The target is a DUF7793 domain-containing protein from Saprospira, possibly a single domain of it: MEKQLPWGKMYLQNGVFICDIAKGAHIDVAEMDIWADTAAEFSAGQPFTFVVNLSDMKSVSKEARRLKVYDDERLHIIAGAIQIKSVLSKMLANFFLQMNKIPSPIKIFNEREKALAWLANLEKDYKN

The starting binder is a nanobody: EVQLVESGGGLVQAGGSLRLSCVASGITDGLDQVAWYRQPPGNERDWVATIFDDGKLEADSVKGRFTVSRDNAKNTLYLQMNSLEPEDTATYYCWDGLRRIWGQGTLVTVSS

Modelled complex:
Amino acid sequence: MEKQLPWGKMYLQNGVFICDIAKGAHIDVAEMDIWADTAAEFSAGQPFTFVVNLSDMKSVSKEARRLKVYDDERLHIIAGAIQIKSVLSKMLANFFLQMNKIPSPIKIFNEREKALAWLANLEKDYKN
Amino acid sequence: EVQLVESGGGLVQAGGSLRLSCVASGITDGLDQVAWYRQPPGNERDWVATIFDDGKLEADSVKGRFTVSRDNAKNTLYLQMNSLEPEDTATYYCWDGLRRIWGQGTLVTVSS
């Protein structure tokens, strides 16, 4: 399953919901809503793990930084990985504070392979 | 119980340096995803720097003047602050992102 948009690409890889944000993208509430809708569609109401790659993102609006995903009853998040290779100070200041509100484990990585390995361990623990 | 205790704050002249420490007690696995935040007087808490498993990030506002590091043998997170400016005046907090624990804070005052 795959969805390509001007601001990013969303797909399943080995059961992991992956979002690669496009270079120069600006993320507003509409983009966050599409992410949530797509996550609900691709997970089909099942518990899931995700990766969001923010490395090339230009900016995110104040409203989108609220990360309303933690209030979305359709989403059953086991764990999430945030992939970051470069610094976006103003985005990160509020983003990290908002990550504290998500009840599921959220961890930051440079490398995709490390993120996927960590998520696989969390998914295994969830099913046990 | 895990606790985070910051130290190293104080009064310093502009252009000076300080090194903050955050010691974690009650852990055996070292520090993983840990961060410094600061709260200027009358303002909201703002992100300064984060260390995680395969990297670190430092806010643009500290412009290569601050360096975050850790010593997992000592369960300690550090913030080296150089070329301090009056705008760096704040209470500095340690945050463990995976355990979701804040420290009590240490005050840094930079005078002109």

The site spans a helix bearing target Ala93, Phe96 and Leu97, a strand from Ile106 to Phe109, and nearby loops and Lys114. Changes always refer to the binder, and numbering runs sequentially along each chain, without an antibody scheme. Nothing here is measured: all structures and binding effects are computational predictions.

Problem: Does F52V + A59V make a better or a worse binder?

Solution: A far worse one, by prediction. In CDR2, Phe52 lies against target Ile108, Phe109 and Asn110, while Ala59 only grazes target Ser89. Valine may be too short to replace the ring, but the mutant has no reliable pose to show this. The starting binder remains the working design.

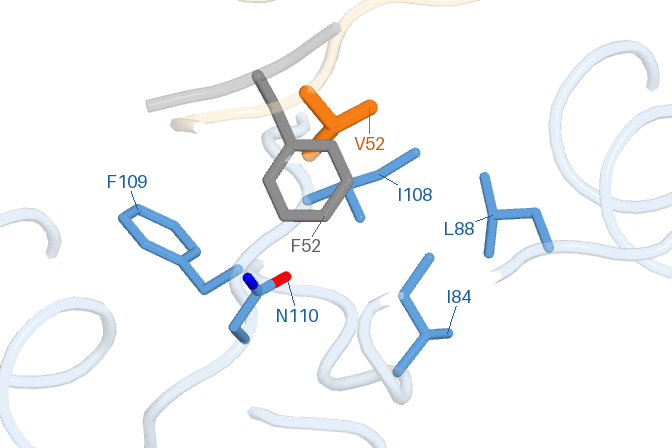
F52V near target Ile108, Phe109 and Asn110, with the old side chain gray, the new one orange and target residues blue. Only one of the repeated predictions is pictured each time, with dashes for its possible hydrogen bonds; a bond that most other predictions lack is treated as absent in the text.

Problem: Imagine the working design with D54E + L98D. How does its affinity compare?

Solution: Predicted affinity is much lower. Asp54 in CDR2 hydrogen-bonds to the backbone of target Asn110 and Glu111, and Leu98 in CDR3 rests on target Lys107. Glutamate may overreach those bonds, while aspartate trades a nonpolar surface for charge. No dependable complex emerges.

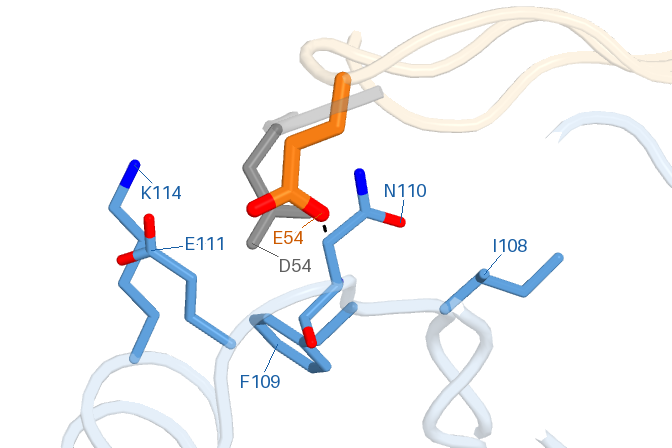
D54E beside target Asn110, Glu111 and Lys114.

Problem: True or false: T50W + D54Q strengthens binding.

Solution: False; modelled binding is far weaker. Thr50 in CDR2 only brushes target Phe96, yet may lack room for tryptophan. Glutamine lengthens the side chain at 54 and removes its charge near target Lys114. With the pose uncertain, either could be responsible.

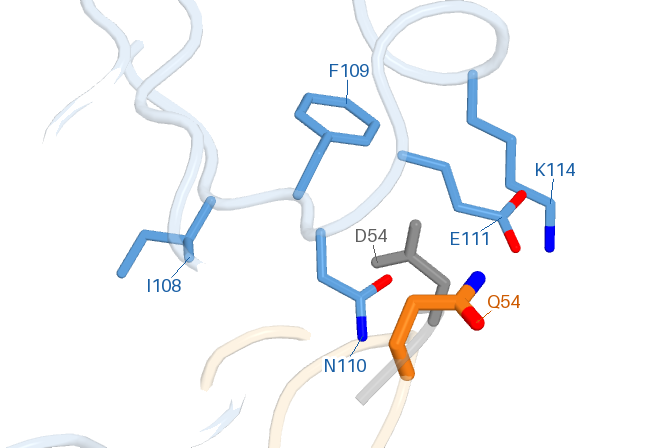
D54Q beside target Asn110, Glu111 and Lys114.

Problem: Does Q33W + D53Y cost anything in binding?

Solution: Yes, the predicted loss is large. Gln33 in CDR1 hydrogen-bonds to the backbone of target Ile108, and Asp53 in CDR2 just reaches target Lys107 and Lys114. Bulky rings may crowd this strand, though the mutant cannot be placed reliably.

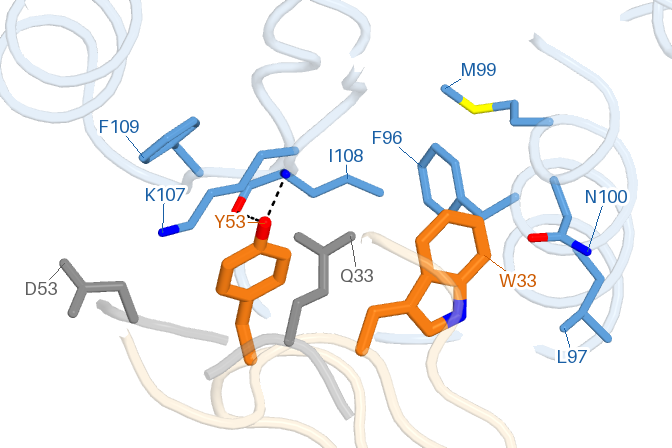
Q33W + D53Y with target Lys107, Ile108 and Phe109.

Problem: Would T50H + L98F make the binder better?

Solution: Probably not; it is predicted to be worse. His50 packs against target Ile108, where threonine only brushed target Phe96, and Phe98 rests on target Lys107 as leucine did. These contacts do not explain the decline.

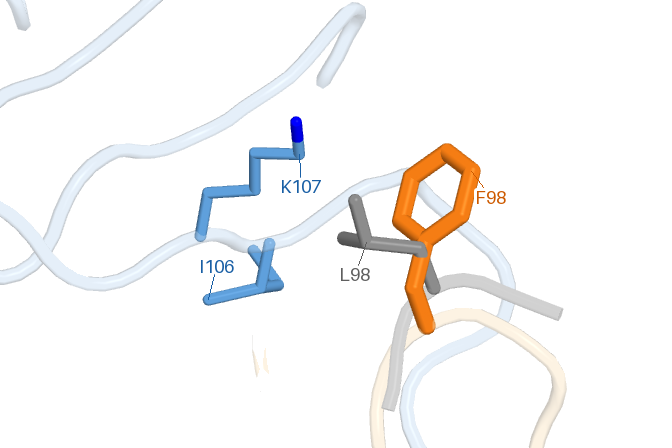
L98F beside target Ile106 and Lys107.

Problem: Is L98N + R100K worth pursuing for binding?

Solution: No, it is expected to bind far worse. Arg100 in CDR3 hydrogen-bonds to the backbone of target Ile102 and Ser104, an arrangement lysine may not reproduce despite its matching charge. Asparagine puts a polar group where Leu98 met target Lys107. No convincing pose is found.

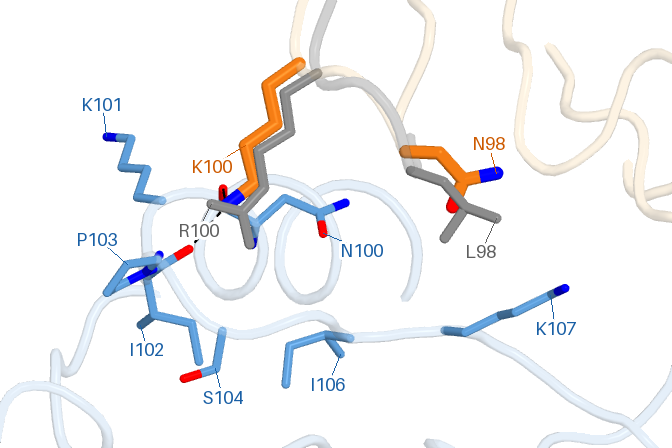
L98N + R100K near target Ile102, Ser104 and Lys107.

Problem: Is the binder better or worse with F52V + D53G?

Solution: Much worse, in the prediction, and its placement is unresolved. Valine again shrinks the side chain covering target Ile108 and Phe109, while glycine removes an acid near the target's lysines and may loosen CDR2. A second loss casts suspicion on Val52 without isolating it.

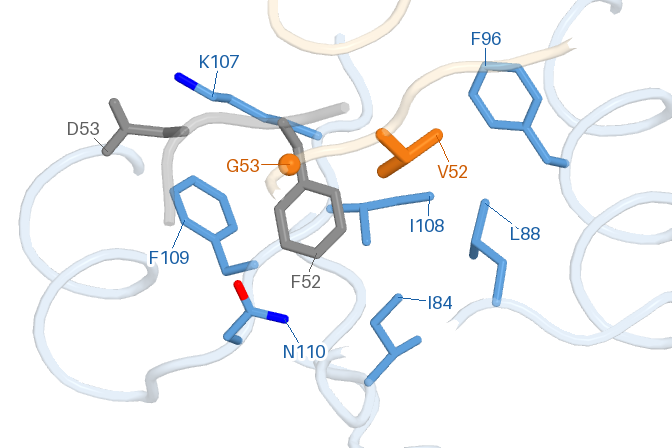
F52V + D53G near target Lys107, Ile108 and Phe109.

Problem: Suppose the only difference is D32A + D54T. What happens to affinity?

Solution: Computed affinity falls sharply. Alanine cannot keep the salt bridge from Asp32 in CDR1 to target Lys107, and threonine may not match the backbone bonds of Asp54. Removing both acids plausibly weakens attraction to this lysine-bearing face, but no trustworthy pose confirms it.

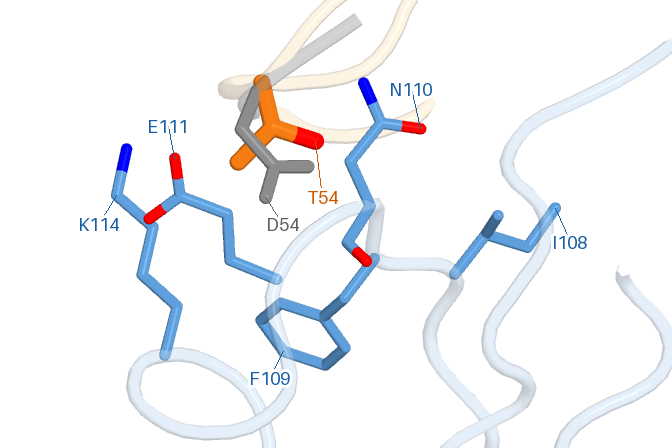
D54T, laid onto the earlier pose, beside target Asn110, Glu111 and Lys114.

Problem: True or false: Q33N + F52I strengthens binding.

Solution: True; predicted binding improves greatly. The shorter Asn33 keeps the hydrogen bond to the backbone of target Ile108 but leaves target Lys107. Ile52 holds target Ile108 and Phe109 and releases Asn110.

The binder also shifts. Its Tyr37 bonds to the backbone of target Ala93, and its Trp47 and Thr50 meet target Leu88. Trp47 leaves target Phe96, while Asp54 loses target Phe109 and its bond to the Asn110 backbone. Slightly smaller side chains may let the binder seat better, though neither change is tested alone. Both enter the working design.

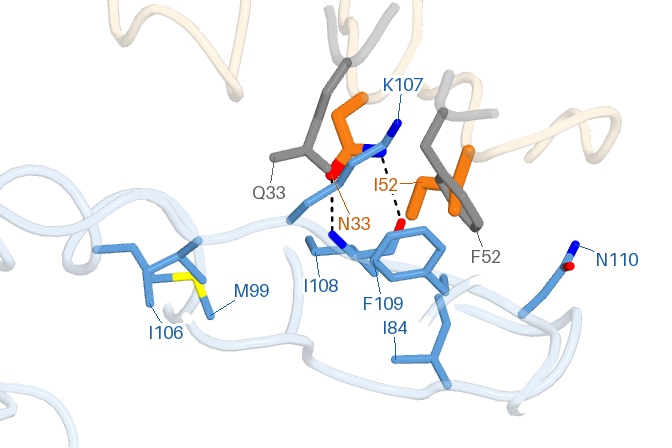
Q33N + F52I with target Lys107, Ile108 and Phe109.

Problem: Is there a binding cost to D53Y + L98Y?

Solution: Yes, a heavy one is predicted. Asp53 now sits against target Asn110, and Leu98 still lies on target Lys107. Tyrosines may be too large for these places, although the pose is too uncertain to show a clash.

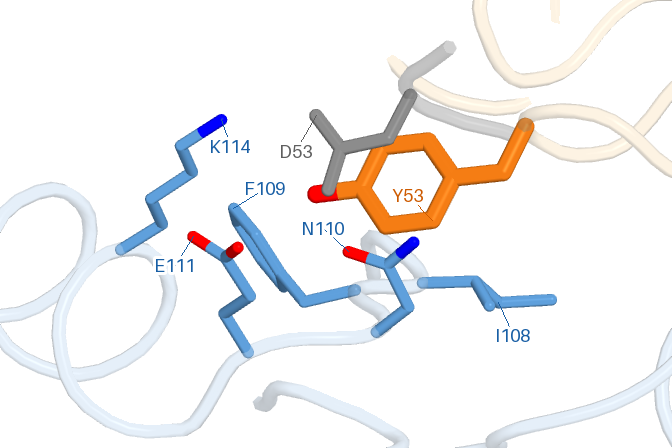
D53Y near target Phe109, Asn110 and Lys114.

Problem: Would L98S + R100Y improve the binder?

Solution: Probably not; the model makes it far worse and gives no firm pose. Serine offers target Lys107 little packing surface. Tyrosine is unlikely to reproduce the bonds from Arg100 to the backbone of target Met99, Ile102 and Ser104. The two effects cannot be separated.

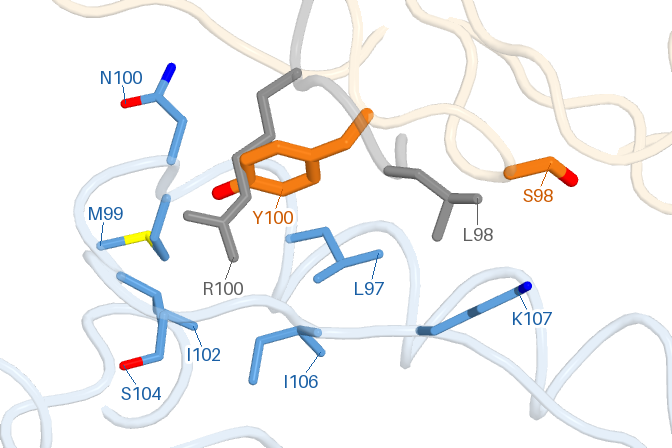
L98S + R100Y near target Met99, Ile102, Ser104 and Lys107.

Problem: Does D32S + L57R + L98P merit pursuing for binding?

Solution: No, predicted binding is much poorer, with no credible complex. Serine forfeits the salt bridge to target Lys107, and proline may distort CDR3. Arginine brings charge to where Leu57 in CDR2 nestles against target Ser86, Val87 and Leu88.

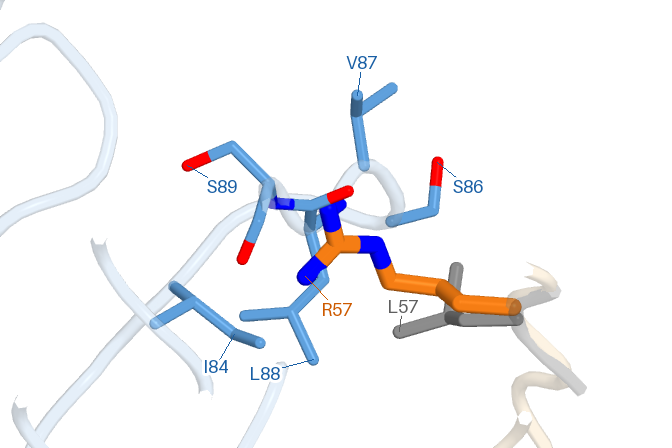
L57R, laid onto the earlier pose, near target Ser86, Val87 and Leu88.

Problem: Does N33R + R100E give a better or a worse binder?

Solution: A much worse one, as computed, with its position in doubt. Arginine replaces the compact amide bonded to target Ile108 and may be repelled by target Lys107. Glutamate cannot donate the hydrogen bonds that Arg100 gives the target's backbone.

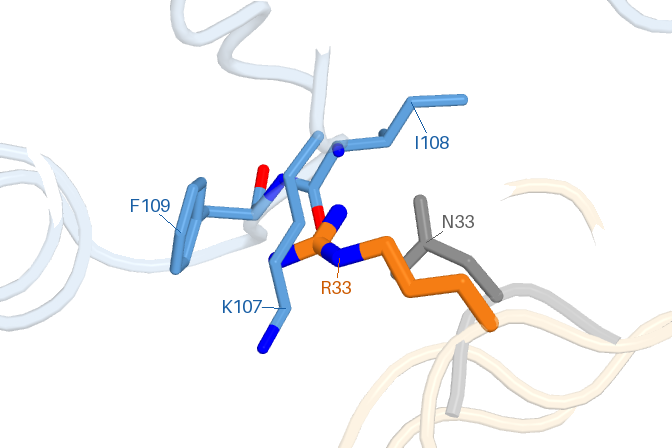
N33R, laid onto the earlier pose, beside target Lys107, Ile108 and Phe109.

Problem: Picture the working design with G55L + L57A. How does affinity compare?

Solution: Predicted affinity is higher. Gly55 in CDR2 scarcely reaches target Asn110, whereas Leu55 packs against target Ser86. Ala57 keeps target Leu88 but gives up Ser86 and Val87, and binder Arg100 loses its bond to target Met99. Moving bulk from 57 to 55 may fit this target loop better. The pair joins the working design.

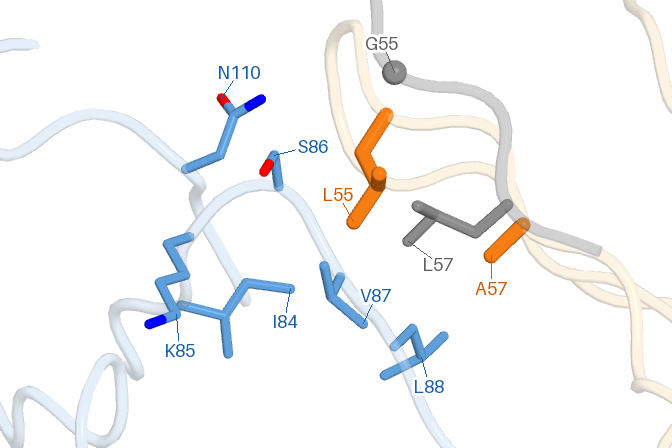
G55L + L57A along target Ser86, Val87 and Leu88.

Problem: True or false: N33I + D54F strengthens binding.

Solution: False; binding is predicted to weaken greatly, and no pose is dependable. Isoleucine lacks the amide with which Asn33 bonds to target Ile108. Asp54 now only skims target Asn110, but phenylalanine there puts a large nonpolar ring in polar surroundings.

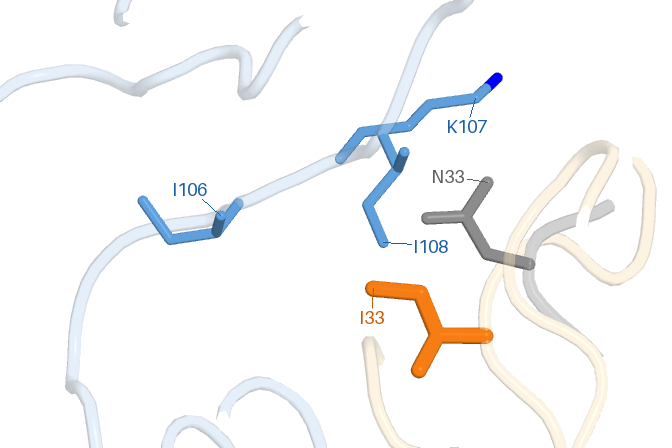
N33I beside target Ile106, Lys107 and Ile108.

Problem: Does I52L + G97A + R100F cost anything in binding?

Solution: No, it brings a predicted gain. Leu52 keeps target Ile108 and exchanges Phe109 for Ile84 and Phe96, a hydrophobic cluster suited to leucine. In CDR3, Gly97 has no steady contact, whereas Ala97 packs on target Leu97 and bonds through its backbone to target Asn100. Phe100 gives up arginine's backbone bonds and lies against target Gln98, Asn100 and Lys101.

The pose moves again. Binder Ala35 reaches target Leu97, Asp53 meets target Phe109, and Tyr37 switches its hydrogen bond from target Ala93 to Asn94, while Trp47 leaves target Leu88 and Ser89. Added packing may outweigh the lost bonds, but no single change can take the credit. All three enter the working design.

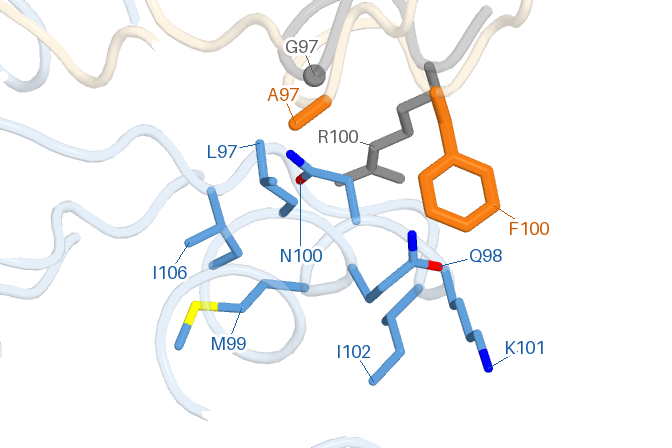
G97A + R100F against target Leu97, Gln98, Asn100 and Lys101.

Problem: Would L55I + F100Y make the binder better?

Solution: Probably not; predicted binding is about the same. Ile55 touches target Ile84, Lys85, Ser86 and Asn110, just as Leu55 does. Tyr100 keeps target Gln98 and Asn100 but loses Lys101, and the backbone bond to target Asn100 passes from binder Ala97 to Leu98. Tyr100 is evidently tolerated here, so its earlier loss may reflect L98S or the different setting. The working design stays as it is.

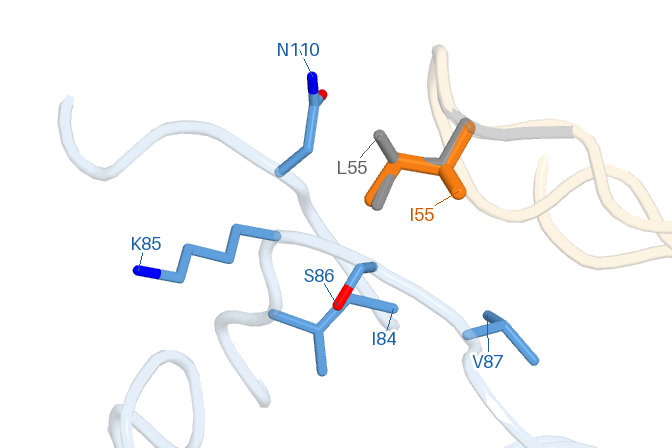
L55I beside target Ile84, Lys85, Ser86 and Asn110.

The best design overall carries Q33N + F52L + G55L + L57A + G97A + R100F, has a confidently modelled interface, and is predicted to bind far better than the start: EVQLVESGGGLVQAGGSLRLSCVASGITDGLDNVAWYRQPPGNERDWVATILDDLKAEADSVKGRFTVSRDNAKNTLYLQMNSLEPEDTATYYCWDALRFIWGQGTLVTVSS

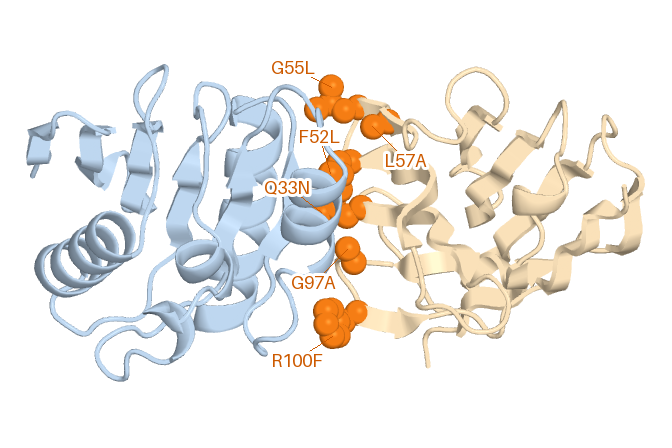
The whole final complex, with the target pale blue, the binder pale orange and side chains that differ from the start as orange spheres.

The predictions favor moderate nonpolar side chains on this target's hydrophobic surfaces. Binder Leu52 meets target Ile84, Phe96 and Ile108, while Ala35, Tyr37, Trp95 and Ala97 gather around target Leu97. Leucine or isoleucine at 55, with a small Ala57, suits the target loop from Ile84 to Val87. In this pose, an aromatic ring at 100 fits against target Gln98 and Asn100.

They also favor a compact amide at 33, bonded to the backbone of target Ile108, and acids facing the target's lysines. Binder Asp32 pairs with Lys107, Asp46 with Lys90, and Asp53 and Asp54 with Lys114, although Asp54 also lies near the like charge of target Glu111.

They disfavor valine at 52, bulky or nonpolar residues at 33, and replacing Asp32, Asp53, Asp54 or the Leu98 that rests on target Lys107. Every mutant combines changes, so these cautions apply most firmly to the combinations tried.